The target is an MmcQ/YjbR family DNA-binding protein from Microbacteriaceae.

Target sequence: MDDGVVERFLEGLAGAGAGFPFGEGTRVWKVGGKVFALETERFGRPVVSVKALPENVVHVVAGVDGIAPGYHLNKKHWVTVDAGGIVEPGLVLELIEESHAIVVASLPRRLRLTLDGTATGSLNGDR

Starting minibinder sequence: MSLANLIRFAIFMLKNRAQDGDLPKDAVDRLEGMLRKAKAAPTQEAKEEVYRAAKAYRDRELRGDDAEDFNFILDVLQEIVRR

In silico complex, binder last:
């Protein structure tokens, strides 16, 4: 999959912002101050690490070529997904969207309402 | 990766597991405090103290897959000691 597609999709998610807190090489995506995706390379291939429900982690790691337990992340809750063509593109984007939804659901209600566009405030997380 | 960035990454790895409920917050806060001191004053003693404390925690509190997962953190701490 084209790297630009994944990045554009991430940029379009409500409240998503990116940075490089560990220096270049790993782009970290946050919503409401919490990480929901990391973009990096493994073995010269683009990968994206995302949060998933624990039962889904087990399912997709066992069942999908190109999905592995989270690289340097809590492997009970994170997967690392090949974004360079091995994993079906629609699945890559679905996993990113689900990670964003999981993390958003974990945010305080005030922040969740801001992301829905029903509150007057914006996200005020300290970066 | 610079020493400061390695320390930030070690803190991230610890906090990631605390957020997921896999490590107790008090243990993570203690190790984070030691890492922040090592970032501010990166003496060999400070770096080795963090590694020894984390290893002692793993050996005392973690078993099986949880200990193996924690080894990723120890690997990063070992690289910090080498810098």

All structures and binding changes described here are computed predictions, not experimental observations.

## D65E

What does lengthening the binder's Asp65 to glutamate do?

D65E leaves predicted affinity about the same, so the parent sequence stays. Neither side chain makes steady contact with the target from this position in helix 4.

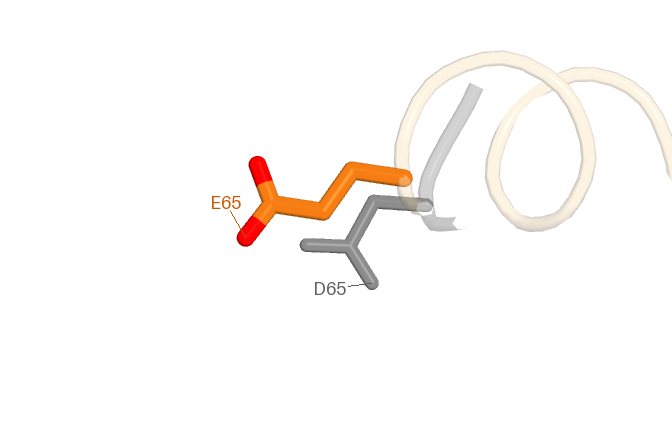
D65E, with the old side chain gray and the new one orange; target residues, blue in close-ups, are too distant to be drawn here. Here and below, any dashes link polar atoms that lie close in one sampled model; only those that persist from model to model count as bonds in the text.

## F9L

Can leucine stand in for Phe9 in the binder's helix 1?

Predicted affinity increases, and F9L joins the parent sequence. Leucine packs against target Phe22 and His72, as the ring did. Binder Asn16 now reaches target Leu73, and binder Arg17 gains a hydrogen bond to the backbone of target His72, though it also nears the like-charged Lys75. The smaller hydrophobic side chain may let the helix settle more closely.

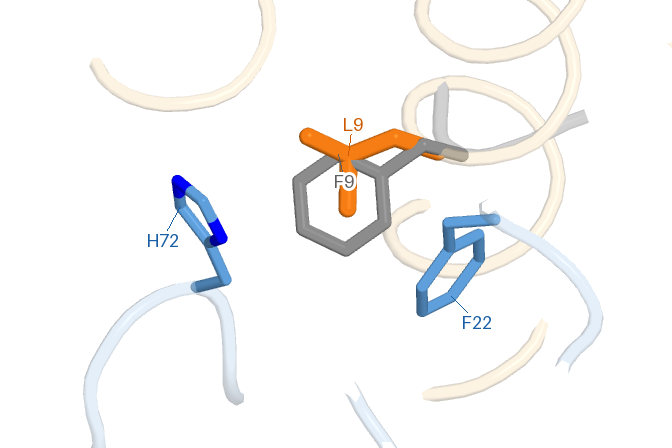
F9L with target Phe22 and His72.

## R17E

What happens when R17E reverses a charge in helix 1?

The predicted effect is negative. Binder Arg17 hydrogen-bonds to the backbone of target His72 and Leu73 and lies against Leu73 and Asn74, whereas glutamate only grazes Asn74. Binder Phe12 and Asn16 also lose contacts. These losses apparently outweigh any relief from repulsion by target Lys75.

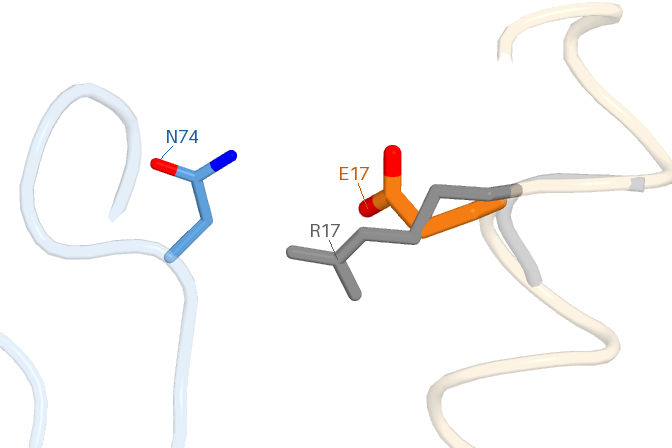
R17E with target Asn74, the old binder laid onto the new pose.

## N16E

How does N16E, an acid in place of a neutral amide, fare?

The modelled interface deteriorates sharply. Binder Asn16 rests against target Leu73 and hydrogen-bonds to the backbone of Asn74. The mutant cannot be placed reliably, so its contacts are unknown, but a longer, charged side chain may fit this site poorly.

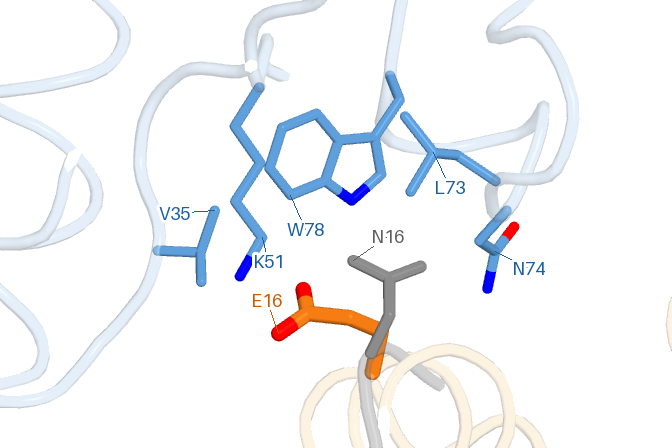
N16E with target Val35, Lys51, Leu73, Asn74 and Trp78.

## N5R

Does it matter if the binder's Asn5 becomes arginine?

N5R comes out roughly level in the prediction and is not kept. Arginine preserves the hydrogen bond to the backbone of target Phe22 but gives up asparagine's packing against that residue, which suggests this packing contributes little.

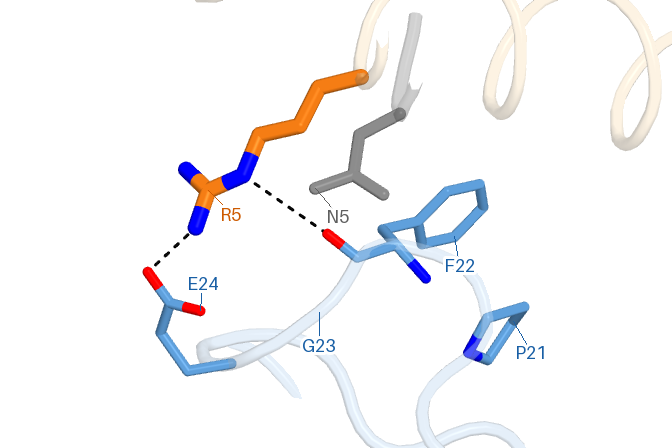
N5R with target Pro21, Phe22, Gly23 and Glu24.

## F12Q/R17Y

What follows from changing two helix 1 residues with F12Q/R17Y?

Predicted affinity decreases greatly, and no dependable bound arrangement emerges. In the parent sequence, Phe12 sits among target Phe22, Val35, Leu38 and Leu73, a hydrophobic patch unlikely to suit polar glutamine. Tyrosine may also miss arginine's hydrogen bonds, and the two effects cannot be separated.

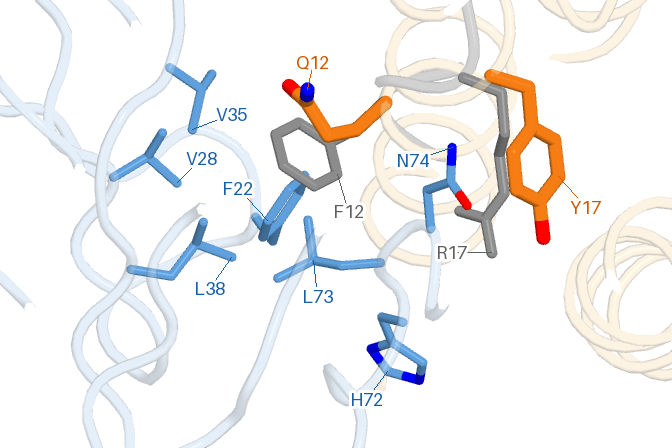
F12Q/R17Y laid onto the parent's pose, with target Phe22, Val28, Val35, Leu38, His72, Leu73 and Asn74.

## R17N

Can a short polar residue serve at binder position 17, as in R17N?

This mutant comes out far behind in the prediction. Asparagine holds no steady contact where arginine reached the target backbone, and the binder shifts. Its Phe12 leaves target Leu38 and Leu73 for Val28 and Lys30, while its Leu6 replaces Leu9 against target His72. Arginine's reach seems to help position the helix.

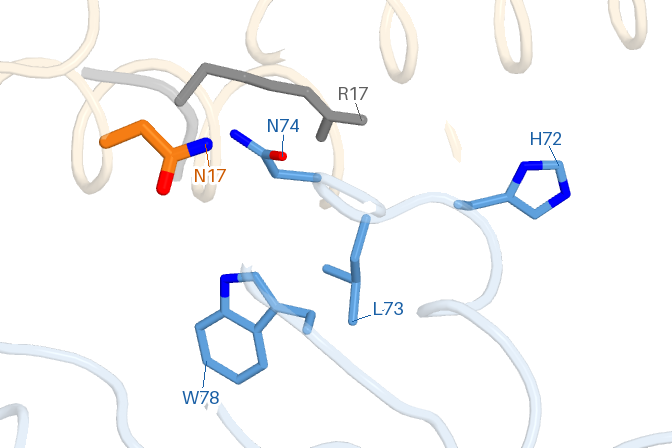
R17N with target His72, Leu73, Asn74 and Trp78.

## N5T/F12V

How do the small, branched side chains of N5T/F12V perform?

The predicted effect is strongly negative, and the binder's placement is uncertain. Valine probably cannot fill the hydrophobic patch that binder Phe12 covers, and threonine may lose the bond from binder Asn5 to the backbone of target Phe22. Neither mutation is tested alone.

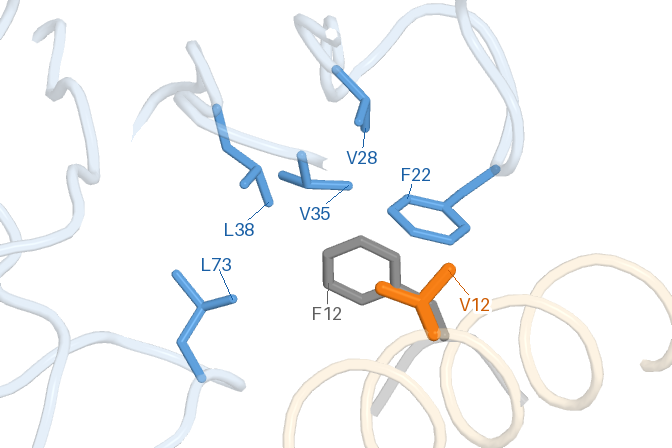
F12V in the mutant laid onto the parent's pose, with target Phe22, Val28, Val35, Leu38 and Leu73.

## F12V/R17H

What if that valine comes with a histidine, in F12V/R17H?

Again the modelled interface deteriorates severely, with no trustworthy structure to inspect. Both new side chains are shorter than those they replace, so the binder may lose both hydrophobic packing and bonds to the target backbone. How much each matters is unresolved.

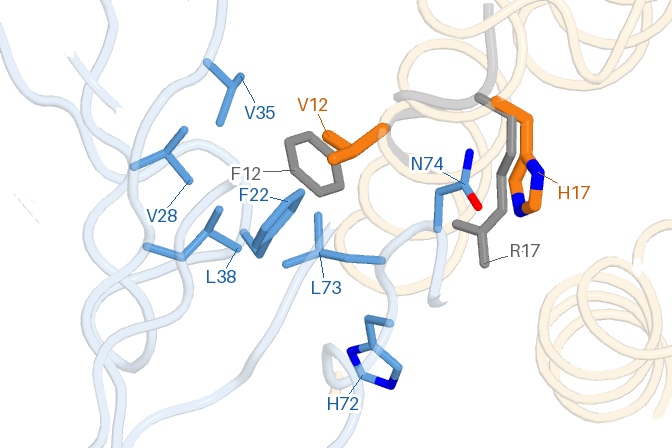
F12V/R17H laid onto the parent's pose, with target Phe22, Val28, Val35, Leu38, His72, Leu73 and Asn74.

## R8D/F72D

What comes of placing aspartates in helices 1 and 4 with R8D/F72D?

Predicted affinity increases greatly, and both mutations are carried forward. Binder Phe72 lay against target Lys75, and Asp72 forms a salt bridge with it. Binder Arg8 only brushed target Pro21 and Phe22, whereas Asp8 packs against Phe22, although binder Asn5 loses its hydrogen bond there. Added negative charge plausibly suits this lysine-rich site, but neither mutation can be credited alone.

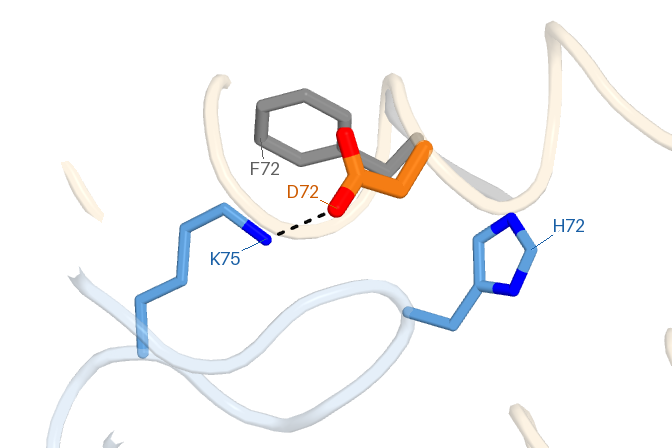
F72D with target His72 and Lys75.

## R17L

Is a hydrophobic side chain an option at binder position 17?

R17L comes out behind the new parent sequence in the prediction. Leucine still packs against target Asn74, but its side chain cannot hydrogen-bond to the backbone of His72 and Leu73, a likely reason for the decline. Binder Gln19 also loses contact with target Lys34 and Val35.

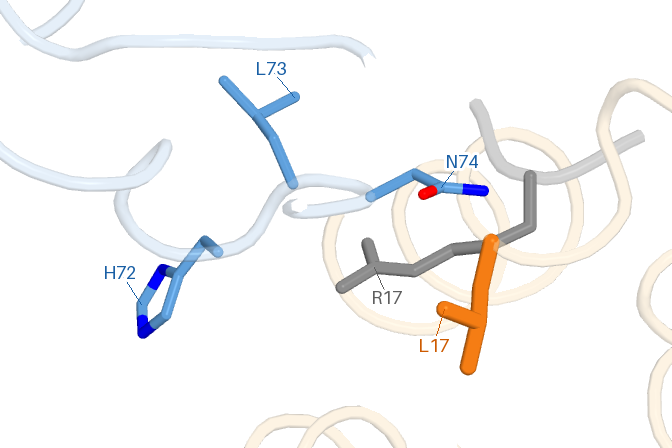
R17L with target His72, Leu73 and Asn74.

## F12N/R17M

How does the binder respond to F12N/R17M?

Predicted affinity decreases steeply, and the model finds no convincing way to seat the mutant. Asparagine is small and polar for the patch beneath binder Phe12, while methionine has length but lacks arginine's hydrogen-bond donors. Either mutation, or both, could be responsible.

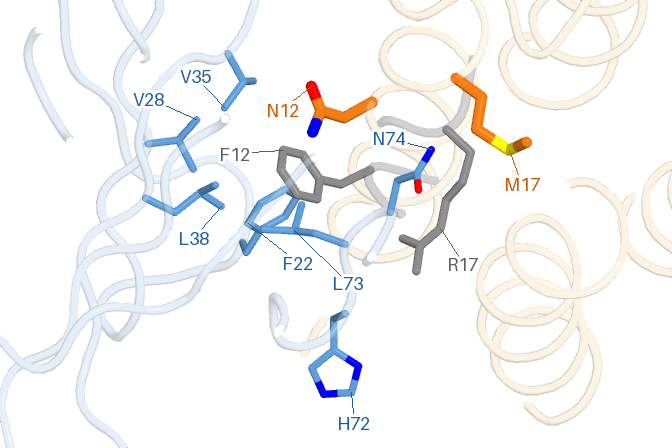
F12N/R17M with target Phe22, Val28, Val35, Leu38, His72, Leu73 and Asn74.

## D22V

What does D22V do in the loop after the binder's helix 1?

The modelled interface improves greatly, and this mutant becomes the parent sequence. Binder Asp22 had a hydrogen bond to target Asn74 and a salt bridge with Lys76; valine simply packs against Asn74. Meanwhile binder Asn16 gains a hydrogen bond to that asparagine. At target Phe22, binder Met1 makes contact, Asn5 recovers its backbone bond and Asp8 loses its packing. Valine may be less costly to shield from water than aspartate, and may let neighboring polar groups align better.

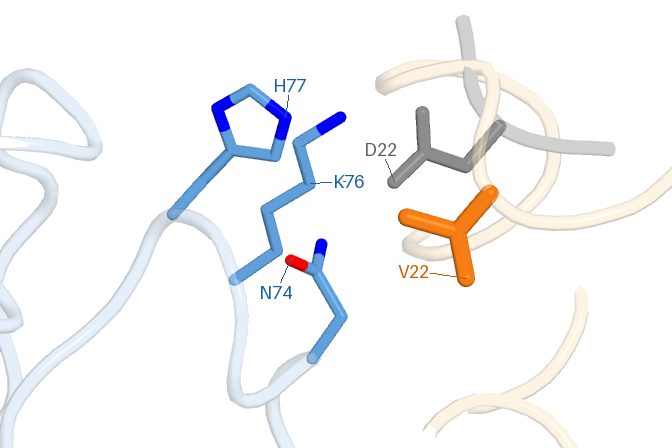
D22V with target Asn74, Lys76 and His77.

## R17T

With Val22 in place, can the binder take R17T?

The predicted effect is heavily negative. Threonine, probably too short, keeps none of arginine's contacts with target His72, Leu73 and Asn74. Farther away, target Phe22 loses its contact with binder Met1 and its hydrogen bond with binder Asn5.

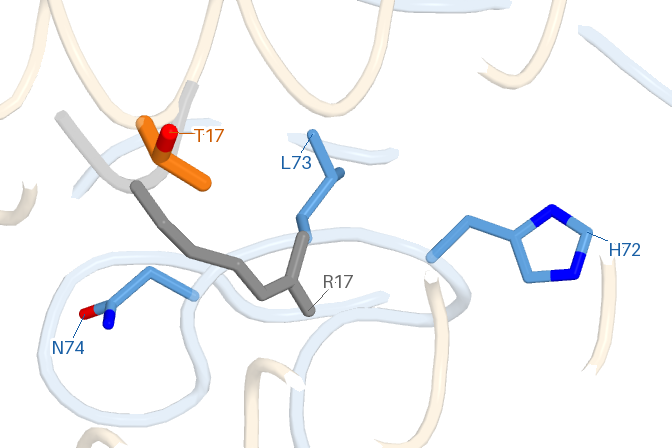
R17T with target His72, Leu73 and Asn74.

## Q19D/D72A

What if Q19D/D72A adds one acid and removes another?

Predicted affinity is essentially unchanged, and the parent sequence stands. Binder Gln19 only skims target Lys34, and Asp19 has no lasting contact. Binder Ala72 gives up the salt bridge with target Lys75 and scarcely reaches it. That bridge may therefore be dispensable, unless the two mutations offset each other.

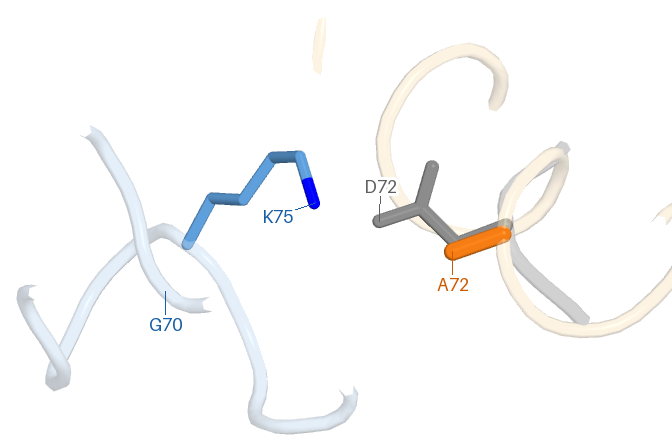
D72A with target Gly70 and Lys75.

## N5F

How does an aromatic ring at binder position 5 fare?

N5F comes out far behind in the prediction. Phenylalanine packs against target Phe22, Leu38 and His72, but asparagine's hydrogen bond to the Phe22 backbone is gone and the binder sits differently. The ring may draw the helix into a less favorable arrangement despite its broader packing.

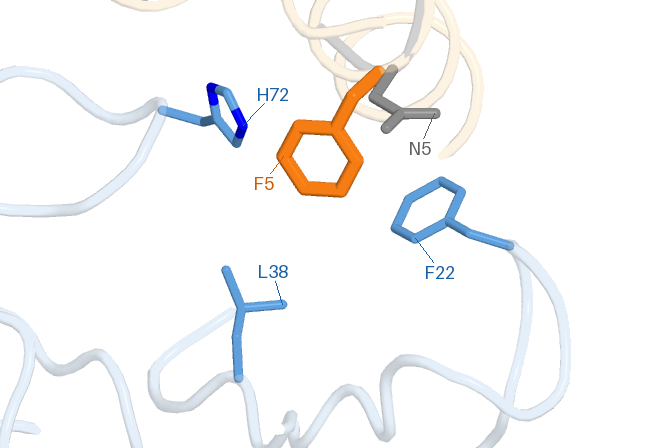
N5F with target Phe22, Leu38 and His72, the old binder laid onto the new pose.

## R17E with Asp8, Val22 and Asp72

What does R17E do in the present parent sequence?

Predicted affinity decreases here too. Glutamate hydrogen-bonds to target Asn74 but does not replace arginine's bonds to the backbone of His72 and Leu73, which probably need a donor. Binder Asn16 also loses its packing against target Leu73, and new contacts elsewhere, such as binder Phe12 with target Val28, apparently do not compensate.

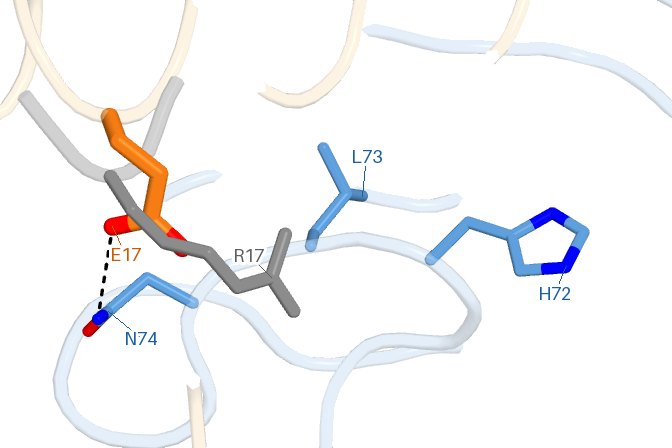
R17E with target His72, Leu73 and Asn74.

## The resulting design

Which sequence comes out best overall?

It is F9L/R8D/F72D/D22V, which is far ahead of the start in the prediction and has a confidently modelled interface.

Final sequence: MSLANLIDLAIFMLKNRAQDGVLPKDAVDRLEGMLRKAKAAPTQEAKEEVYRAAKAYRDRELRGDDAEDFNDILDVLQEIVRR

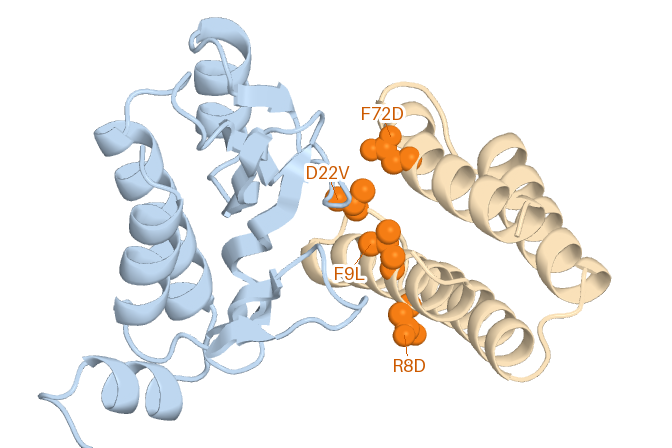
The whole final complex, with the target pale blue, the binder pale orange and side chains that differ from the start as orange spheres.

What does this target want from a binder?

The predictions favor a helix that lays hydrophobic side chains on target Phe22, Val35, Leu38, His72 and Leu73, with leucine preferred to phenylalanine at binder position 9 and a large ring at 12. Every mutant lacking Phe12 falls far behind, although each carries a second mutation. Alongside, they favor binder Asn16 and Arg17 bonding to the target backbone from His72 to Asn74. Arginine's length and hydrogen-bond donors both seem to matter, since glutamate, asparagine, leucine and threonine all do worse.

Binder Asp20, never varied, pairs with target Lys51 and hydrogen-bonds to Asn74 and Trp78. Around this core, the predictions favor valine over aspartate at binder position 22, a hydrogen-bonding residue at 5, and aspartates at 8 and 72 introduced together, though the salt bridge from 72 may be optional. They argue against glutamate at 16, phenylalanine at 5, small or polar residues at 12, and giving up Arg17.